Designing a minibinder against Craniofacial development protein 2-like from Solanaceae

Target sequence: MVRGIPHTDKLFIGGDFNGHIGATSRGYDDVHGGFGFRDRNGGGTSLLDFARAFDLVIANSSFPKKREHLVTFRSSVAETQIDYLLCRKFDKGLCTDCKVIPTEYLLALHKLLVMDLEITRKSATYN

Starting binder: MPIYVENDFVIAFVEDGKLRIVLFPKKKSFRFLIIYNPEKKSITIVEFKRDEETFKKFLKRIKR

Folding the sequences together gives this model.
């Protein structure tokens, strides 16, 4: 277990949460950026409550994307969003993109989910 | 010098002041933390399987 994390460190959370956060931020504007896929379910509500309790935002929900970049899981019967990456609300402005890399539907059930962040000053002159 | 770490389900690296985190395909549920320390220029991955209580306790510690 990591011991003593300085508050200057950057924290990111990810994984398979097996829940649908839904296409809109309704009721969760503080953690859901307003972009998503289909209807919210109970698992999605649980994830949103979790994000709110720990002052996180869901990076997948923060950027407008075509459906193929939002779907994290594809099977013969369903396309869903169940895998997420999260960052601290304080660090929301560092996240520059979050998207799924589309693959052929026959190759994999879970798709690659990528988050990009700018963790140093963009315009600063380095000394 | 790029910083690079990986395990069975995530790759994280820093190059030119940019951090990229890639969660890649896996068959079962995992949840993880990535901790980037800009002073030490290091990335740590903390994995949480089957123990959501430990994950929540850990998050409460770092929220302080």
């Amino acid at each position: 277990m990591v011991r003593g994390i300085p508050h200057t460190d950057k924290l990111f959370i990810g994984g398979d949460f097996n829940g649908h956060i839904g296409a809109t931020s309704r009721g969760y504007d503080d953690v859901h950026g307003g972009f998503g896929f289909r209807d919210r379910n109970g698992g999605g509500t649980s994830l949103l409550d979790f994000a709110r309790a720990f002052d996180l935002v869901i990076a997948n929900s923060s950027f407008p994307k075509k459906r193929e970049h939002l779907v994290t899981f594809r099977s013969s019967v369903a396309e869903t969003q169940i895998d997420y990456l999260l960052c601290r609300k304080f660090d929301k402005g560092l996240c520059t993109d979050c998207k799924v890399i589309p693959t052929e539907y026959l190759l994999a059930l879970h798709k690659l989910l990528v988050m990009d962040l700018e963790i140093t000053r963009k315009s600063a002159t380095y000394n | 010098m790029p910083i690079y770490v990986e395990n069975d389900f995530v790759i994280a690296f820093v190059e030119d002041g940019k951090l990229r985190i890639v969660l890649f395909p896996k068959k079962k549920s995992f949840r993880f933390l990535i901790i980037y320390n800009p002073e030490k220029k290091s990335i740590t991955i903390v994995e949480f399987k089957r123990d959501e209580e430990t994950f929540k306790k850990f998050l409460k510690r770092i929220k302080r």

All structures here are computed, so every effect on binding is a prediction and not a measurement.

Variant 1. Are the binder changes L19Y, R20I and L33E favourable or unfavourable for binding? Result: Strongly unfavourable, by prediction. In the starting design, binder strand residues L19 and L33 pack against target F12, L117 and I119 and target L11, respectively, while R20 forms a salt bridge with target D116. The variant cannot be placed reliably on the target, so the cause is unclear, and the start remains the running best.

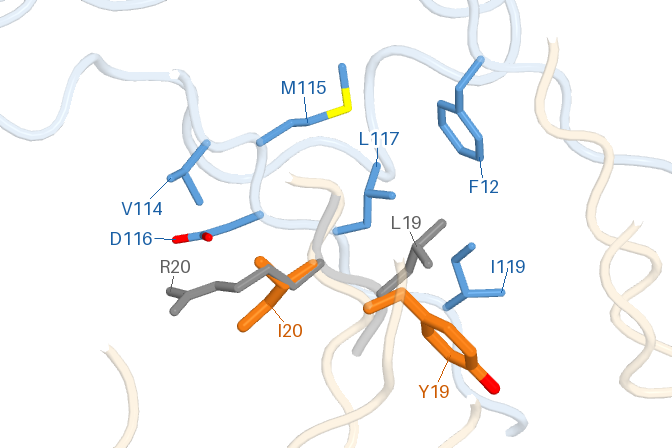
L19Y and R20I near target F12, D116, L117 and I119, with old side chains in gray, new ones in orange and target residues in blue. These views use one predicted model apiece and draw its polar contacts as dashes; only those that persist from model to model count as bonds in the text.

Variant 2. How do L19Y and S29R change binding? Result: They are predicted to erode it sharply and are dropped. Y19 keeps its backbone hydrogen bond and packing with target L117 but loses F12 and I119, while loop residue R29 still bonds to target D16. The bulky, polar-tipped tyrosine probably fits this hydrophobic patch poorly.

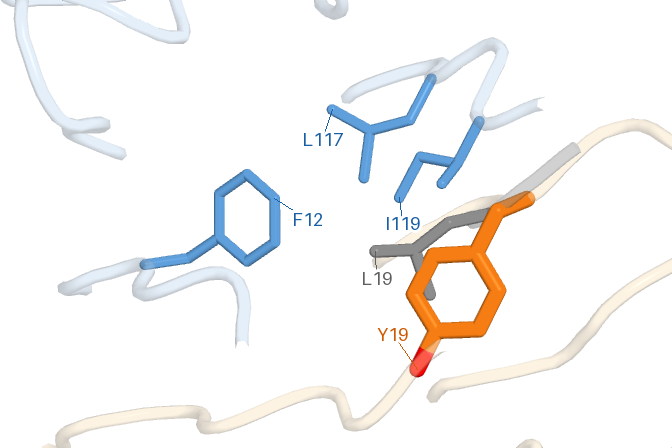
L19Y beside target F12, L117 and I119.

Variant 3. Is binding lost with R31M, L33V and L59T? Result: No, it is predicted to hold, and the running best stands. M31 rests on target F17 as arginine did, and V33 only grazes target L11. In the helix, T59 gives up leucine's packing on target I13, F50 and F54; the contacts do not explain why this costs so little.

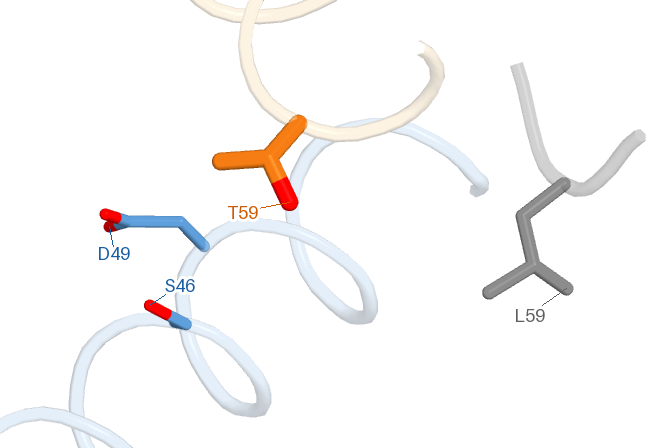
L59T near target S46 and D49, with the old binder laid onto the new pose.

Variant 4. Do L23M and P25L send binding up, down or flat? Result: Up, in the model, making this the running best. At the strand's end, M23 keeps leucine's contacts and adds target D83. Loop residue P25 touched only target H110, whereas L25 reaches T72, D83, V100 and K111 to L113 and forms a backbone hydrogen bond with K111. Leucine offers more hydrophobic surface and a backbone NH that proline lacks, which may help, though either change could be responsible.

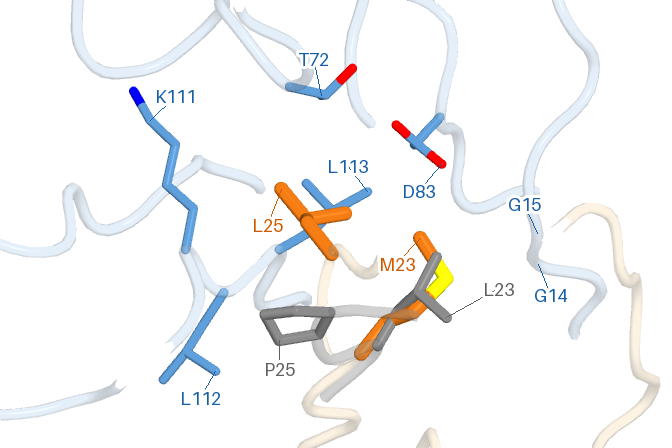
L23M and P25L among target G15, T72, D83 and K111 to L113.

Variant 5. Should D16E, S29G and R31F be kept? Result: There is no need, as predicted binding seems unaffected. Binder position 16 stays clear of the target, G29 makes a backbone bond to target D16, and F31 adds that residue to its packing on target F17. Binder K28 gains a salt bridge with target D83, but M23, L25 and F32 each lose a contact, perhaps offsetting it.

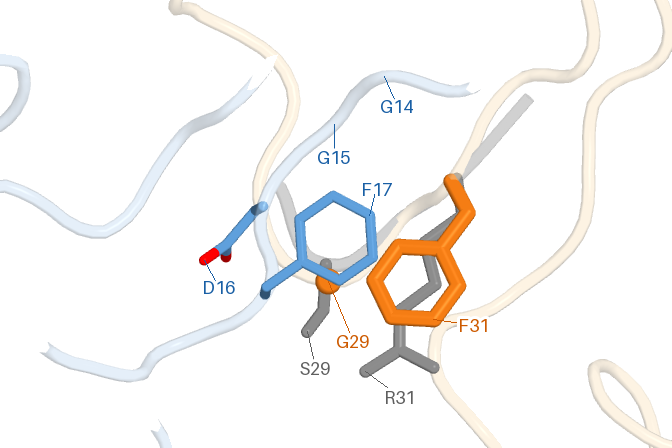
R31F and S29G near target G15, D16 and F17.

Variant 6. Are F32A, I34Y and R61M favourable or unfavourable? Result: They are predicted to be very unfavourable and are discarded. Strand residues 32 and 34 keep their backbone bonds to target G14 and F12, and Y34 still packs on F12. However, A32 loses the ring's packing against target G14 and L85, plausibly leaving a cavity. In the helix, M61 also loses arginine's hydrogen bond to target V2, so the blame may be shared.

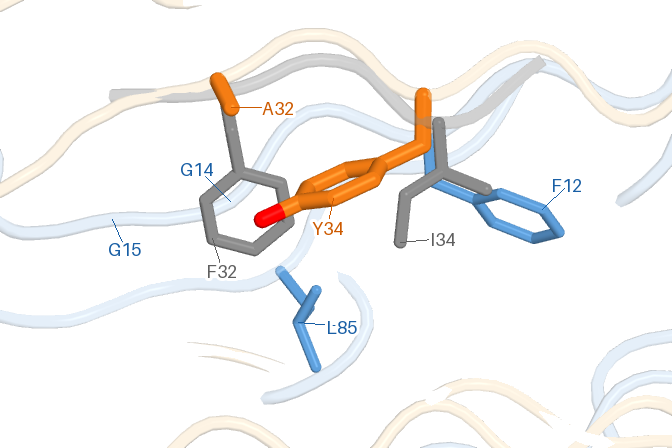
F32A and I34Y opposite target F12, G14, G15 and L85.

Variant 7. What do F24L and K56I do to binding? Result: They leave predicted binding as is and are not kept. Loop residue L24 covers target L112 as phenylalanine did and adds H110, while helix residue I56 turns a glancing contact with target F50 into packing. Position 24 apparently needs no ring.

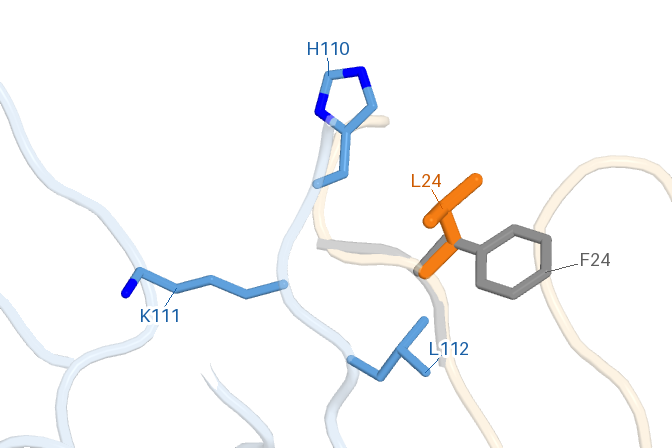
F24L beside target H110, K111 and L112.

Variant 8. Is binding lost with L25I, I34L and V46I? Result: No, the model preserves it, and variant 4 remains the running best. I25 drops target V100 and L112 but holds leucine's other contacts, L34 still packs on target F12, and position 46 stays off the interface. These swaps retain hydrophobic character and similar size, which probably makes them tolerable.

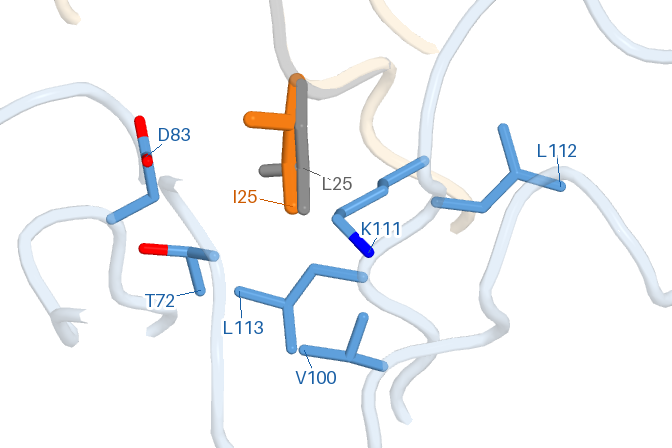
L25I near target T72, D83, K111 and L113.

Variant 9. Up, down or flat: how do L19K, K27D and K63E affect binding? Result: Far down, by prediction, so none is kept. K19 loses packing on target F12 and L117, and nearby binder V14 and G17 let go of target I119. Loop residue D27 gains a hydrogen bond to target L109, while E63 loses target F54. A charge in leucine 19's hydrophobic site is a likely cause, though it is not tested alone.

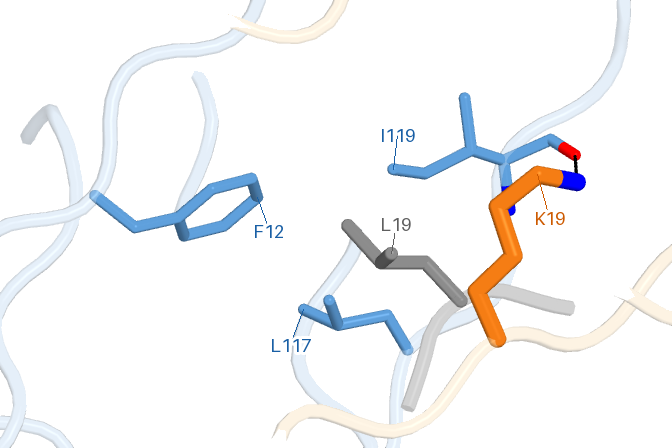
L19K facing target F12, L117 and I119.

Variant 10. Should N7K, L33A and E39K be kept? Result: Yes; they are predicted to boost binding and join the running best. Binder positions 7 and 39 make no lasting target contact before or after, and A33 only brushes target L11 and I13, where leucine packed. Elsewhere, M23 gains target L85, and L25 shifts from target T72 and V100 to G15 and D16. A smaller residue 33 may let the strands settle differently, but the contacts offer no clear explanation.

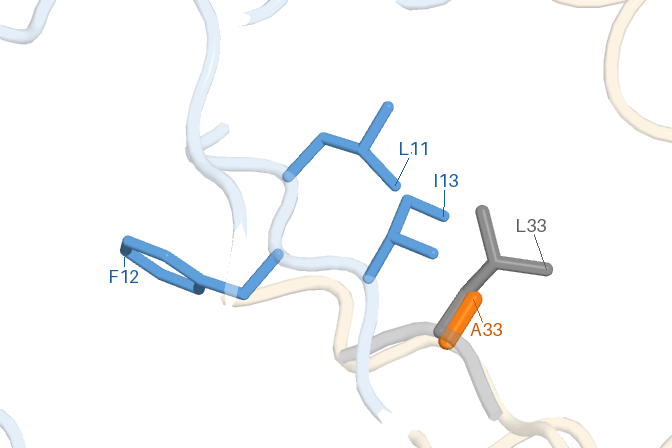
L33A beside target L11, F12 and I13.

Variant 11. Are F30S, P38A and K63M favourable or unfavourable? Result: Neither; they look neutral in the model and are left out. Loop residue 30 bonds to target D16 through its backbone, which serine does equally well. A38 loses target T8, while M63, near the helix end, trades a hydrogen bond to target A53 for packing on L11 and keeps F54.

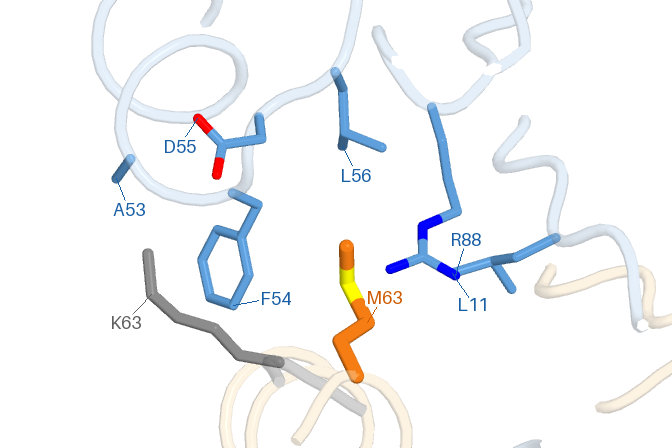
K63M near target L11, A53 and F54.

Variant 12. How do F24K, K26S and K63L change binding? Result: They boost predicted binding, giving a new running best. In the loop, K24 still lies against target L112, and S26, like lysine, hardly meets target H110. L63 gives up the bond to target A53 but packs on L11 and R88 as well as F54, and binder I62 gains a backbone bond to target I5. Leucine plausibly suits this largely hydrophobic patch, although three changes share the gain.

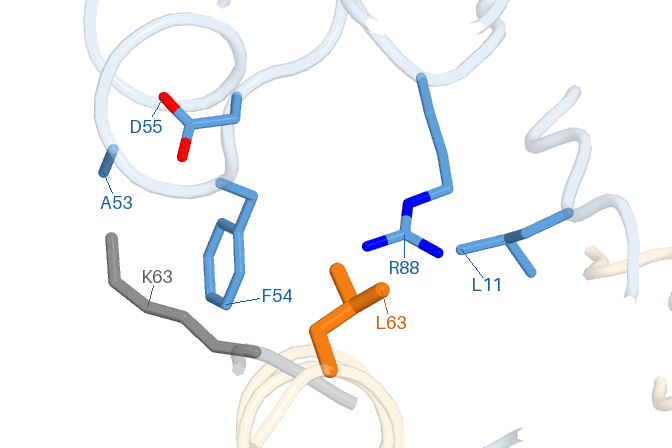
K63L among target L11, F54 and R88.

Variant 13. Is binding lost with Y36R and K56E? Result: Yes, predicted binding declines, and both are dropped. Strand residue R36 keeps its backbone bond to target K10 and its packing on I119, but no longer packs on K10. Helix residue E56 now leans on target F54. Replacing a ring with a positive charge beside the target's lysine may be the cost.

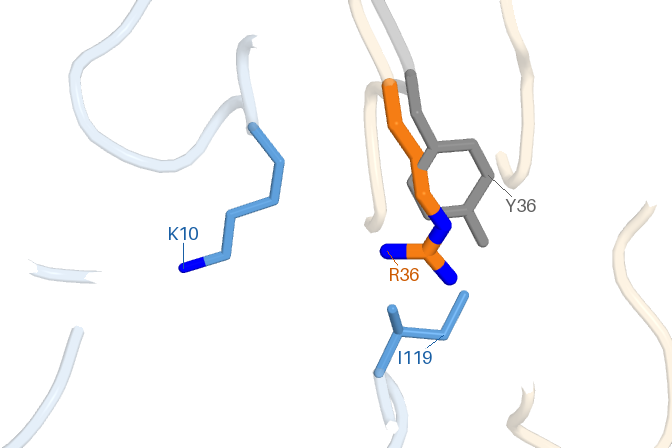
Y36R near target K10 and I119.

Variant 14. Do L25V and R61K send binding up, down or flat? Result: Down, in the model, so the running best stands. V25 retains target D83 and H110 but loses G15 and D16, while K61 packs on target V2, which arginine only skimmed. Valine may be too short for a site that accepts leucine or isoleucine.

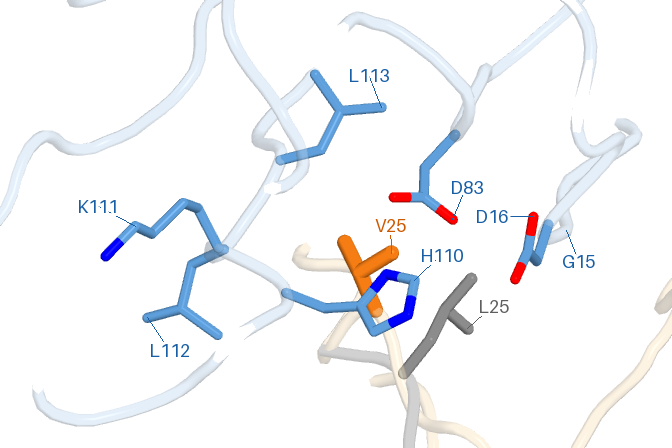
L25V near target G15, D16, D83 and H110.

Variant 15. Should Y36F, N37D and K56Y be kept? Result: They are optional, as predicted binding seems unaffected, and are not carried forward. F36 reproduces tyrosine's contacts with target K10 and I119, suggesting that the hydroxyl is dispensable. D37 still touches target D9 but brings like charges together, which Y56's new packing on target F50 may offset.

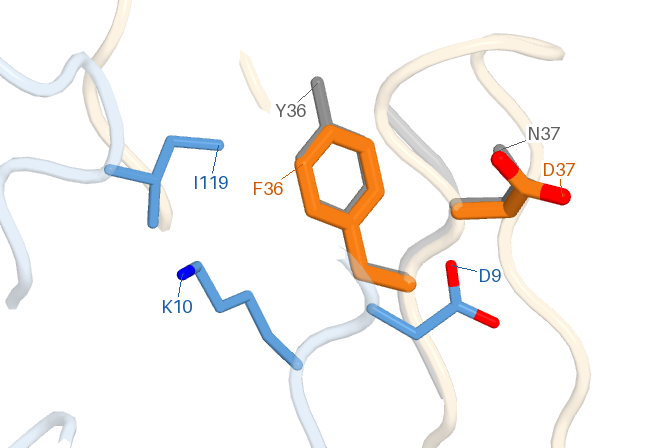
Y36F and N37D beside target D9, K10 and I119.

Variant 16. Are V14Y, L25H and I34V favourable or unfavourable? Result: Strongly unfavourable, by prediction, and all are discarded. Strand residue Y14 loses valine's contact with target I119, although binder F13 picks it up. H25 keeps only target H110, losing G15, D16 and D83, while V34 still packs on target F12. The more polar histidine probably fills leucine's site badly, but the other changes may contribute.

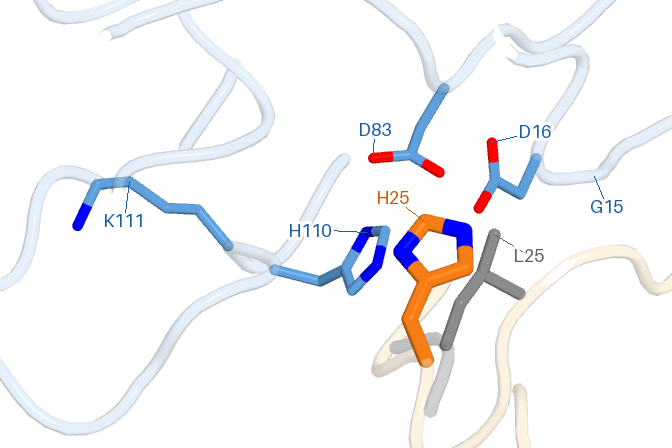
L25H near target G15, D16, D83 and H110.

Variant 17. What do F30W, I34F and L59M do to binding? Result: They leave predicted binding about level and are not kept. W30 adds a hydrogen bond to the backbone of target D16, F34 keeps isoleucine's contacts with target F12, and M59 matches leucine on target I13, F50 and F54. Position 34 seems to have room for a ring, which points away from bulk there as the problem in variant 6.

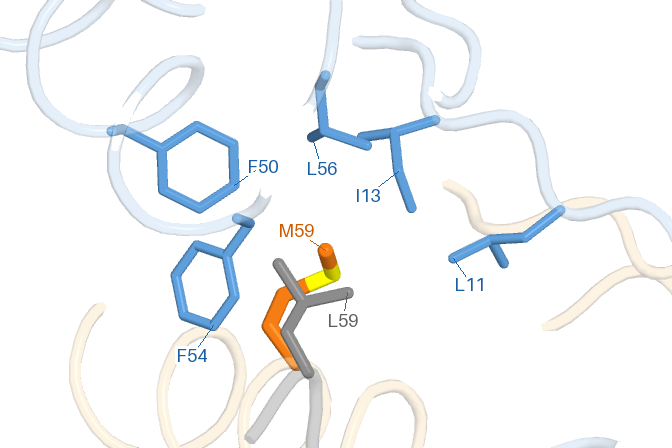
L59M against target I13, F50 and F54.

The best design overall is variant 12, which carries N7K, L23M, F24K, P25L, K26S, L33A, E39K and K63L. It is predicted to bind far better than the start, with a confidently modelled interface.

Final binder: MPIYVEKDFVIAFVEDGKLRIVMKLSKKSFRFAIIYNPKKKSITIVEFKRDEETFKKFLKRILR

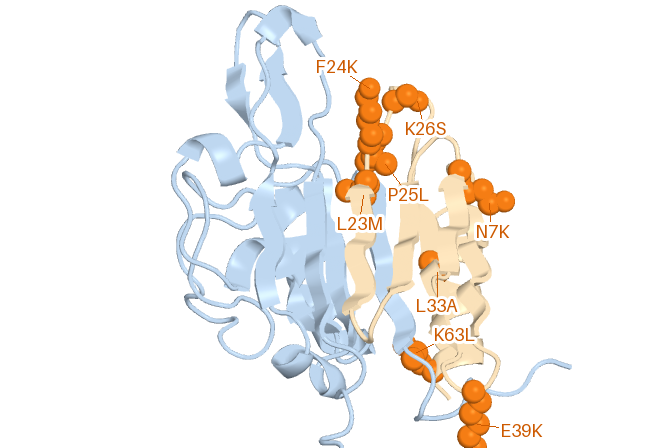
The final complex, with the target in pale blue, the binder in pale orange and side chains that differ from the start as orange spheres.

The predictions favour a binder that pairs its backbone with two target strands: binder 19, 21 and 23 with target L117, M115 and L113, and binder 32, 34 and 36 with target G14, F12 and K10. Hydrophobic side chains complete the fit, with leucine at 19, isoleucine at 21, methionine at 23, phenylalanine at 32, leucine or isoleucine at 25, and an aromatic ring at 36. R20 supplies a salt bridge to target D116. The helix covers target L11, I13, F50 and F54 with F55, L59, I62 and L63. Binder positions 24, 30, 31 and 56 appear tolerant, and 33 can be small.

Since changes always come in groups, the cautions are inferences. The models argue against tyrosine or lysine at 19, valine or histidine at 25, alanine at 32 and arginine at 36.